# Fitting a nanobody to a TusA family sulfurtransferase

An arginine sits on a strand of this target, flanked by a glutamate and a glutamine, offering a binder both a positive charge and a long side chain to lean against. The target is a sulfurtransferase TusA family protein from Hyphomicrobiales, and the binder is a 123-residue nanobody. Every structure and every shift in binding described here is computed rather than measured.

Target sequence: MDTIPLDLRGLKCPLPVLRVRKALSMAQAGTLLVVHCTDPMAAIDLPNLARETGNVIERQGDADGAIVFHIRKAA

Starting nanobody: QVQLVETGGGLVQPGGSLRLSCTASGFTIGDYAMNWVRQAPGKGLEWLSGISGNGGYAYYVDSVKGRFTISRDNAKNTLYLQMNSLQPDDTAVYFCARSDHAFWFGPVSMDYWGQGTQVTVSS

Residues are numbered sequentially along each chain, without an antibody numbering scheme. The site centers on the target strand from Ile57 to Asp62, which includes that arginine, Arg59. It extends to strand residues Ile67 to His70 and to the helical residues Ala43, Pro47 and Arg51. The nanobody meets it with its CDR2 and CDR3 loops and a framework aspartate.

Each variant is made from the best design so far, the incumbent, and compared with it. Changes carry forward only when a variant takes over that role.

## 1. Val108Asn

With Val108Asn in place in CDR3, the binder is predicted to underperform the incumbent, which is still the starting design. Valine rests against target Glu58. Asparagine is similar in size but polar, so it may be a poorer partner for the glutamate's carbon stem. The variant has no reliable modelled pose in which to check this.

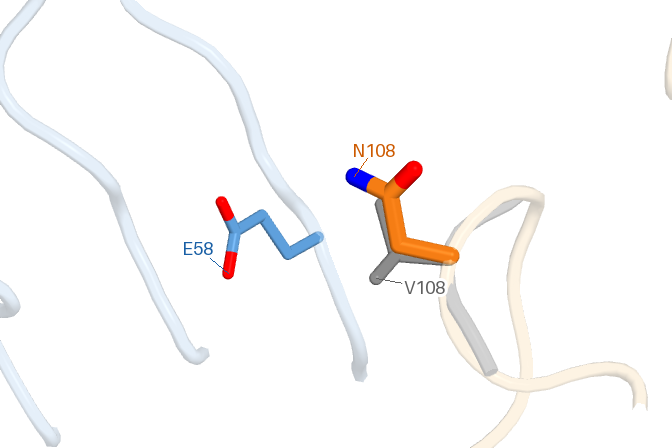
Val108Asn overlaid on the earlier design's pose beside target Glu58, with the old side chain gray, the new one orange and the target blue. In every panel, a dashed line is a polar contact in that particular model; some don't hold up in repeat predictions, and the text doesn't count them.

## 2. Tyr57Phe

What Tyr57Phe does, basically, is reduce predicted binding. This CDR2 tyrosine hydrogen-bonds to target Gln60 and lies against Gln60, Gly61, Asp62 and Ile67. Phenylalanine keeps the ring and drops only the hydroxyl, which suggests that the hydrogen bond matters, although the variant's own placement is uncertain.

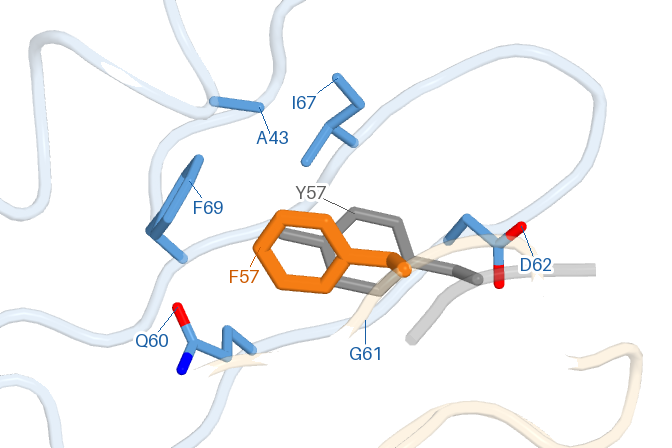
Tyr57Phe with target Ala43, Gln60, Gly61, Asp62, Ile67 and Phe69.

## 3. Phe105Asn

Against the target, the Phe105Asn variant is expected to perform worse than the incumbent. Phe105, in CDR3, covers target Gln60 and forms a hydrogen bond with it, backbone to backbone. Asparagine could in principle keep that bond, so losing the broad nonpolar ring is the likelier problem. No dependable pose emerges to confirm it.

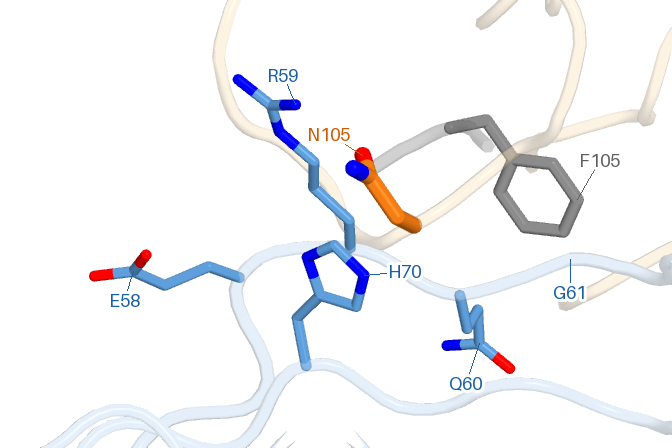
Phe105Asn overlaid on the earlier pose, near target Glu58 to Gly61 and His70.

## 4. Tyr57Asn

The predicted effect of Tyr57Asn is that binding gets weaker. Asparagine can form hydrogen bonds, but it has neither tyrosine's reach toward target Gln60 nor a ring to lay over Gly61 and Ile67. Its contacts cannot be assigned with confidence. Taken with the phenylalanine result, this suggests that the position uses both ring and hydroxyl.

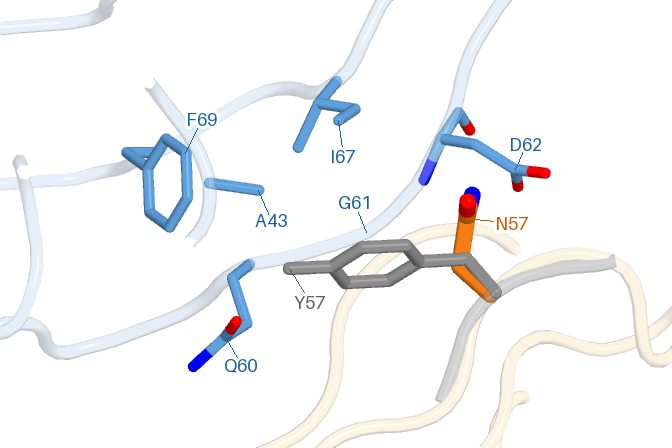
Tyr57Asn overlaid on the earlier pose, among target residues including Gln60, Gly61 and Ile67.

## 5. Phe105Ile

With Phe105Ile in place, the binder falls short of the incumbent in the predictions, and its position on the target is unclear. Isoleucine is hydrophobic like phenylalanine, so being greasy is apparently not enough. A flat ring may cover target Gln60 better than a shorter, branched side chain does.

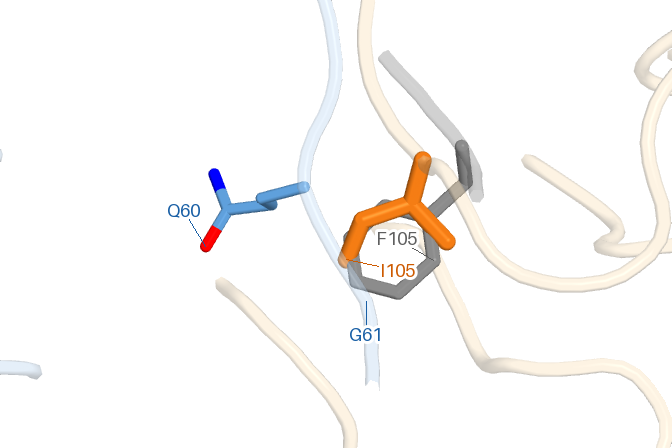
Phe105Ile overlaid on the earlier pose, beside target Gln60 and Gly61.

## 6. Val108His

Val108His lowers computed binding. It puts a larger, polar ring where the compact valine meets target Glu58. Histidine can pair with a carboxylate in other settings, but no trustworthy pose shows it doing so here. Either its bulk or its polarity could be responsible.

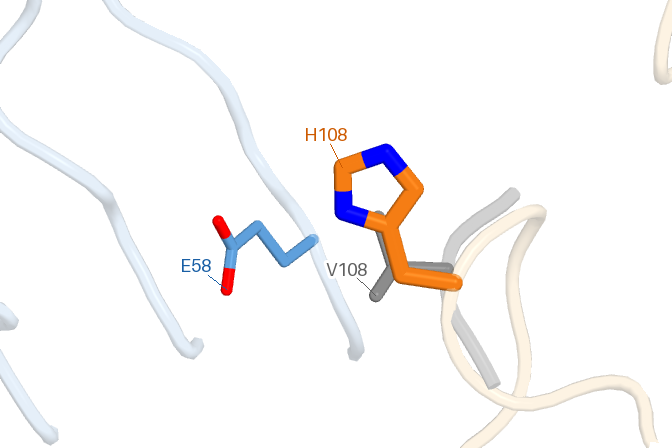
Val108His overlaid on the earlier pose, beside target Glu58.

## 7. Trp104Tyr

The Trp104Tyr variant is predicted to do worse against the target than the incumbent. This CDR3 tryptophan spreads across target Arg59, Gln60, Gly61, Val68 and His70, bridging neighboring strands. Tyrosine's rigid ring and polar tip may fit that patch less well, though the variant cannot be placed firmly enough to say.

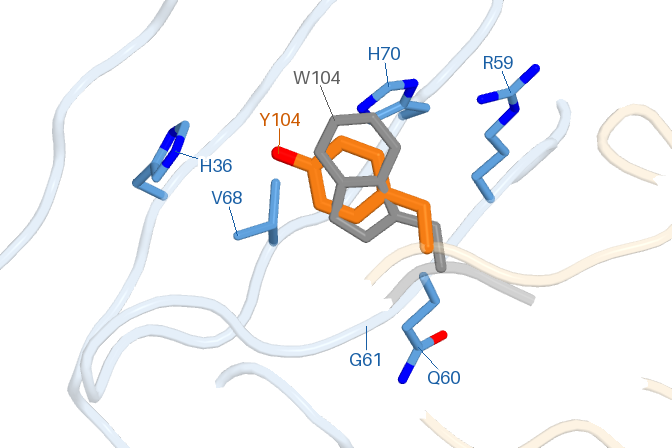
Trp104Tyr with target His36, Arg59, Gln60, Gly61, Val68 and His70.

## 8. Phe105Ile and Gly106Ala

The expected effect of Phe105Ile together with Gly106Ala is weaker binding. The ring over target Gln60 is removed again, and the next CDR3 residue, a glycine that only grazes target Glu58, gains a methyl group. The new arrangement is unresolved. Alanine does not rescue the isoleucine, but its own effect cannot be separated out.

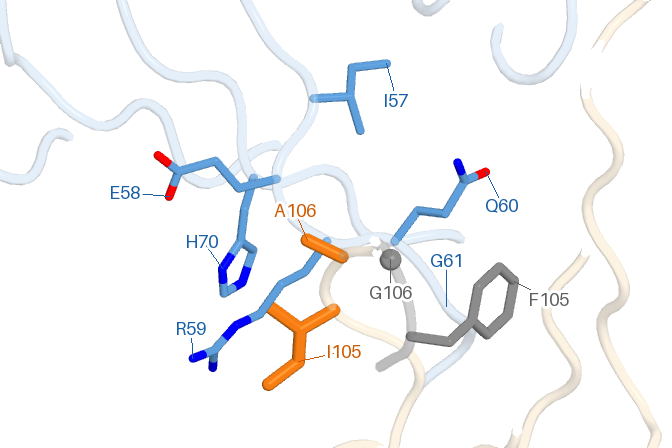
Phe105Ile and Gly106Ala overlaid on the earlier pose, along target Ile57 to Gly61 and His70.

## 9. Phe103Asn

With Phe103Asn in place in CDR3, the binder is predicted to outperform the incumbent, and it becomes the new one. Phenylalanine simply leans on target Asp62. Asparagine keeps that contact, and its backbone now hydrogen-bonds to the aspartate's backbone. Binder Trp104 also gains a hydrogen bond to the backbone of target Asp62, while binder Tyr57 stops resting on that residue.

A plausible reading is that a small polar side chain sits more comfortably beside the charged aspartate, letting the loop settle against the strand.

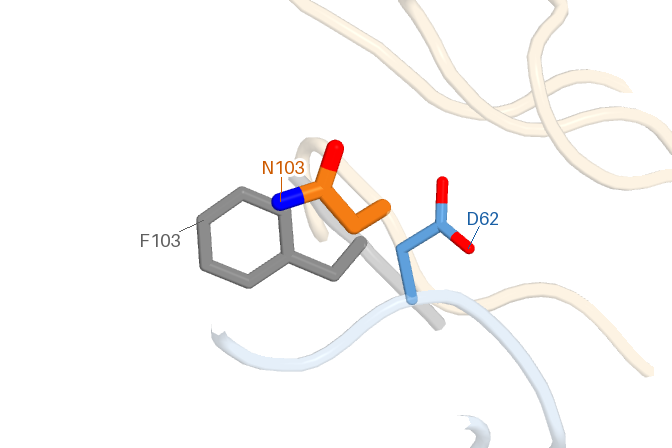
Phe103Asn beside target Asp62.

## 10. Val108Leu

What Val108Leu does is weaken modelled binding. Leucine preserves both the packing and the backbone hydrogen bond that valine has with target Glu58 in the current incumbent, and binder Ser109 even gains contact with target Arg59. The contacts do not explain the result. Valine stays, having now ranked above both polar and larger nonpolar replacements.

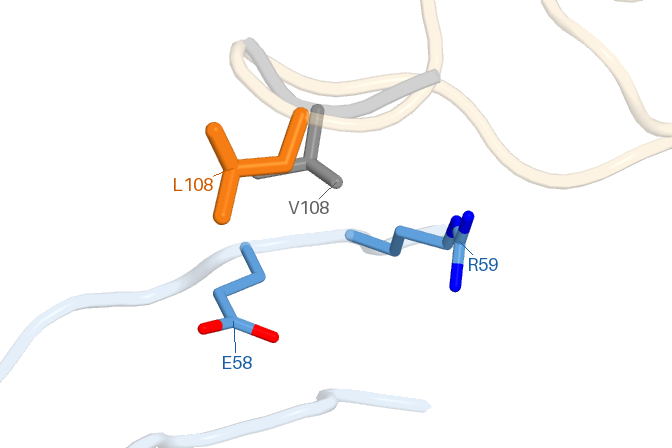
Val108Leu with target Glu58 and Arg59.

## 11. Ser109Gly

Against the target, the Ser109Gly variant is predicted to perform better than the incumbent, so the change joins Asn103. This CDR3 serine hydrogen-bonds to target Arg59 in the starting design, but by now it hardly reaches it, and neither does glycine.

The differences lie elsewhere: the backbone of binder Val108 gains a hydrogen bond to Arg59, while binder Asn103 loses its packing against target Asp62. Glycine's flexibility may help the neighboring backbone turn toward the arginine.

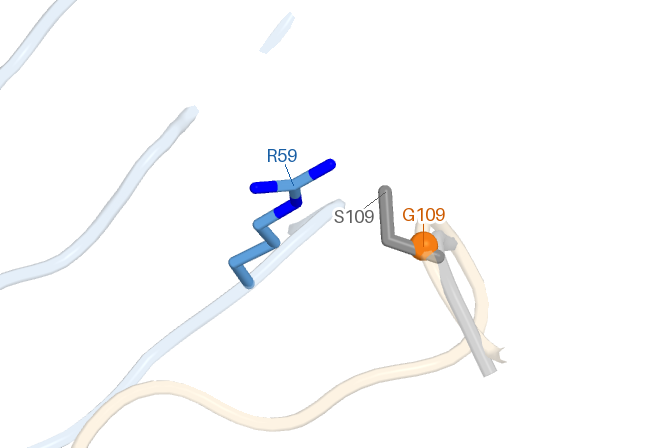
Ser109Gly beside target Arg59.

## 12. Pro107Asn

The computed effect of Pro107Asn, in CDR3, is that binding gets weaker. Proline nestles against target Glu58, whereas asparagine trades that contact for a hydrogen bond between their backbones. Proline also restricts a loop's motion, and its packing and stiffness may be worth more than the added bond.

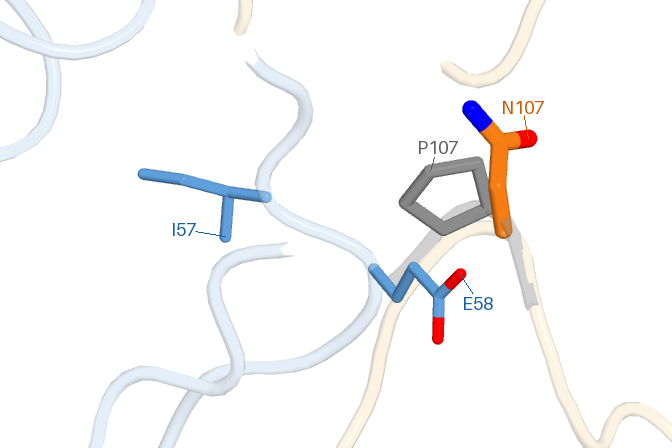
Pro107Asn with target Ile57 and Glu58.

## 13. Asn54Ser and Trp104Met

With Asn54Ser and Trp104Met in place, the binder is expected to outperform the incumbent, and both changes carry forward. In CDR2, Asn54 only brushes target Asp62, while serine hydrogen-bonds to it. A small hydroxyl group is a natural partner for an aspartate.

In CDR3, methionine gives up tryptophan's hydrogen bond to the target Asp62 backbone. It still covers Gln60, Gly61, Val68 and His70, and it reaches Arg59, which the incumbent's tryptophan no longer does. A flexible nonpolar chain may mold itself to this patch, but neither change is tested alone, so neither can claim the gain.

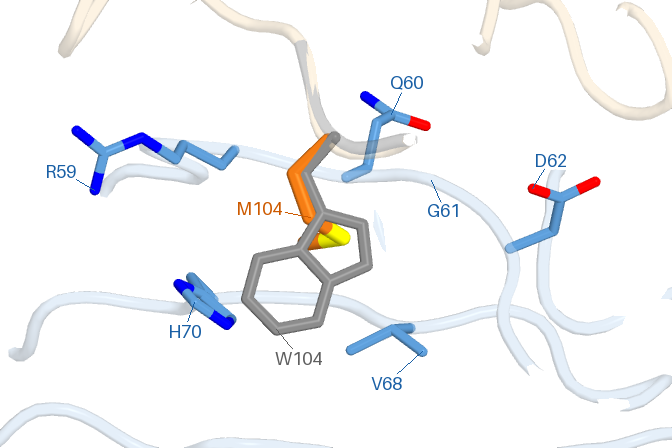
Trp104Met with target Arg59 to Asp62, Val68 and His70.

## 14. Asp100Glu and Gly109Asp

Together, Asp100Glu and Gly109Asp sharply reduce predicted binding. Asp100, in CDR3, forms a salt bridge with target Arg59. Glutamate keeps the charge but holds it one carbon farther out, while aspartate at binder position 109 adds charge and removes glycine's freedom. Either could upset the arrangement around the arginine, and the variant yields no credible pose to inspect.

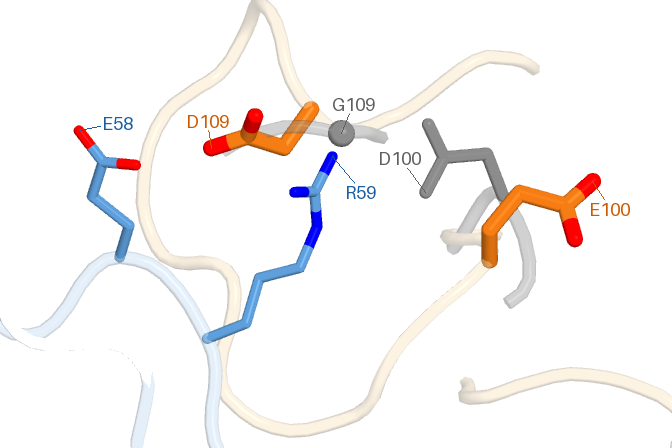
Asp100Glu and Gly109Asp overlaid on the earlier pose, near target Glu58 and Arg59.

## 15. Asp100Phe

The Asp100Phe variant is predicted to perform far worse than the incumbent. Where it would sit is uncertain, but a bulky, uncharged ring cannot form a salt bridge with target Arg59. Because this change comes alone, it points more directly to the value of that charge pair.

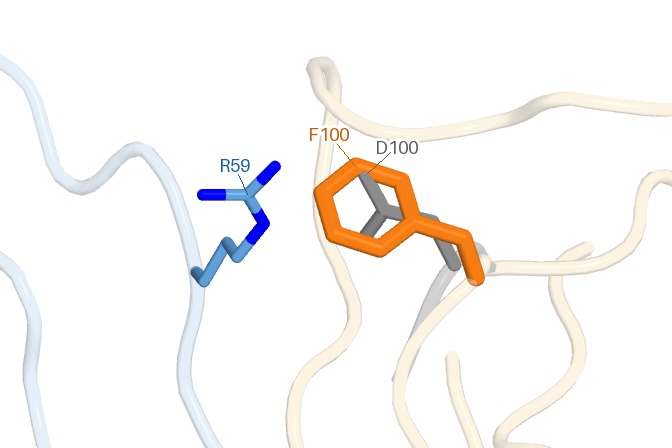
Asp100Phe overlaid on the earlier pose, beside target Arg59.

## 16. His101Asp and Ala102Lys

The predicted effect of His101Asp with Ala102Lys is that binding gets stronger, making this variant the incumbent. Neither original CDR3 residue keeps a consistent contact with the target. Afterward, Asp101 just skims target Arg59, and Lys102 still has no regular partner.

Direct contacts therefore do not account for the gain. Extra negative charge near the arginine might help, or the pair might favor a useful loop shape.

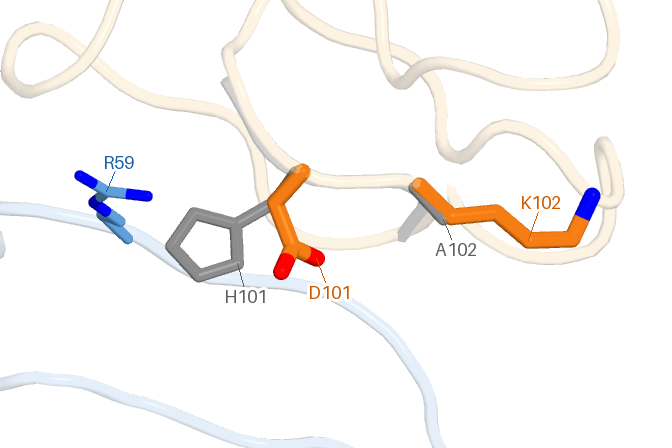
His101Asp and Ala102Lys with target Arg59.

## 17. Ser52Lys

With Ser52Lys in place in CDR2, the binder is predicted to underperform the incumbent by a wide margin. Serine hydrogen-bonds to target Asp62. Lysine lies against that aspartate and forms a salt bridge with it, but binder Ser54 loses its own hydrogen bond there. The long side chain may disturb a close fit that the short serines share, at a cost that charge attraction does not repay.

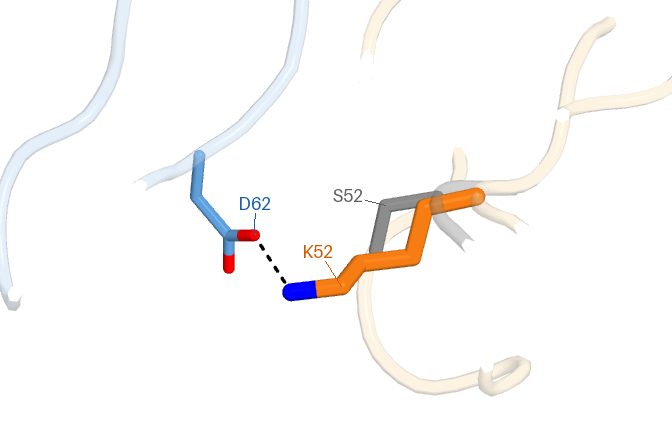
Ser52Lys beside target Asp62.

## 18. Tyr59His and Gly106Ser

What Tyr59His and Gly106Ser do together is greatly reduce computed binding. In CDR2, histidine touches target Pro47 and Gln60 as tyrosine does, though with a smaller ring. In CDR3, serine replaces a glycine that scarcely meets the target, and it hydrogen-bonds to the backbone of target Glu58 and presses on Arg59. Binder Asp101 also gains a salt bridge with Arg59.

Meanwhile, binder Pro107 and Val108 lose their packing against Glu58, and Val108 loses its backbone hydrogen bond to it. That loosening may outweigh the new contacts, although the histidine could also contribute.

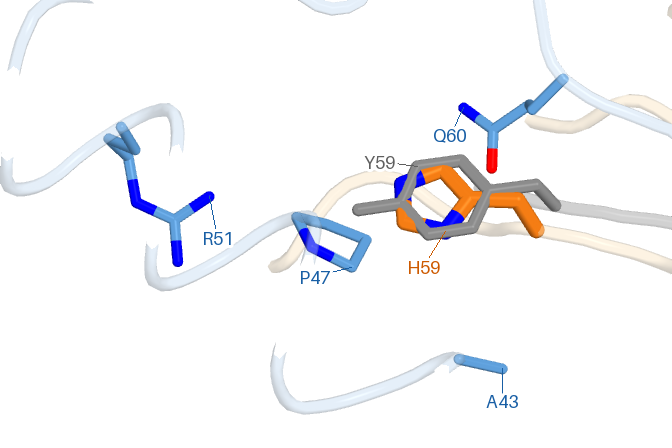
Tyr59His with target Ala43, Pro47, Arg51 and Gln60.

## 19. Met104Thr and Gly109Asp

Against the target, the variant with Met104Thr and Gly109Asp is expected to perform far worse than the incumbent. Threonine hydrogen-bonds to target Arg59 and still touches Gln60 and Val68, but it lacks methionine's packing against Arg59, Gly61 and His70. Binder Asp109 forms a salt bridge with Arg59, and binder Asn103 gains a backbone hydrogen bond with target Asp62 and contact with Ala63.

In exchange, binder Ser54 loses its bond to target Asp62, and the backbone of binder Val108 releases Glu58 and Arg59. The new polar contacts seem a poor trade for the existing fit. Both variants containing Gly109Asp rank far below their incumbents, but neither isolates it.

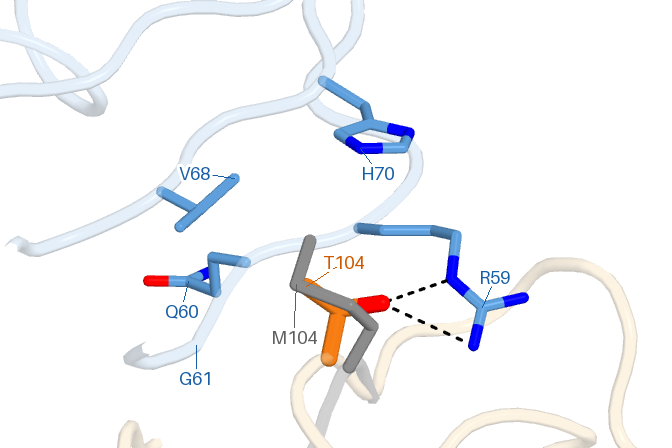
Met104Thr with target Arg59, Gln60, Gly61, Val68 and His70.

## The best design

The overall best is variant 16, which is predicted to bind far better than the starting design. It carries Asn54Ser, His101Asp, Ala102Lys, Phe103Asn, Trp104Met and Ser109Gly.

Final sequence: QVQLVETGGGLVQPGGSLRLSCTASGFTIGDYAMNWVRQAPGKGLEWLSGISGSGGYAYYVDSVKGRFTISRDNAKNTLYLQMNSLQPDDTAVYFCARSDDKNMFGPVGMDYWGQGTQVTVSS

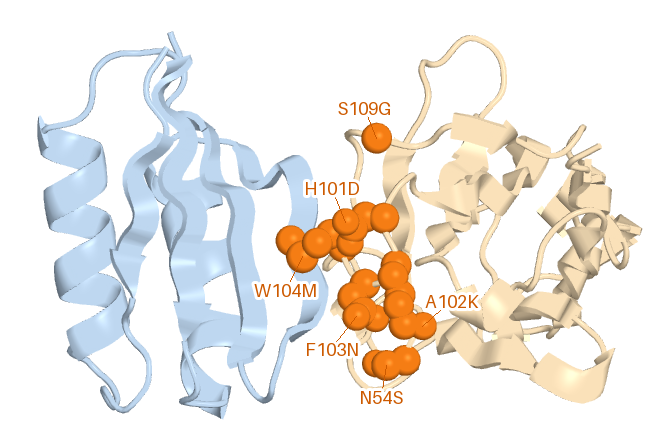
The whole final complex, with the target pale blue, the binder pale orange and the side chains that differ from the start as orange spheres.

## What this target wants from a binder

The predictions favor a CDR3 that lies along the target strand and bonds to it through the backbone, with binder Phe105 opposite Gln60 and binder Val108 opposite Glu58. The preferred side chains are an aromatic ring at 105, proline at 107 and compact valine at 108, flanked by a small polar asparagine at 103 and glycine at 109. Binder position 104 appears to suit a long, nonpolar side chain that reaches across to target Val68 and His70.

Around the target's charges, they favor a short acid at binder position 100 to pair with Arg59, and small hydroxyl groups at 52 and 54 for target Asp62. Binder Asp101 and Lys102 are favored as a pair, for reasons that remain unclear. In CDR2, Tyr57 seems to need both its ring and its hydroxyl at target Gln60. The best design also keeps binder Tyr59 against target Pro47, and its own framework Asp62 in a salt bridge with target Arg51, though no variant isolates either.

The predictions disfavor removing the acid at binder position 100, replacing the rings at 57 and 105, putting lysine at 52, or making 108 larger or polar. They also caution against adding a salt bridge or hydrogen bond at the expense of the existing fit along the target strand from Glu58 to Asp62.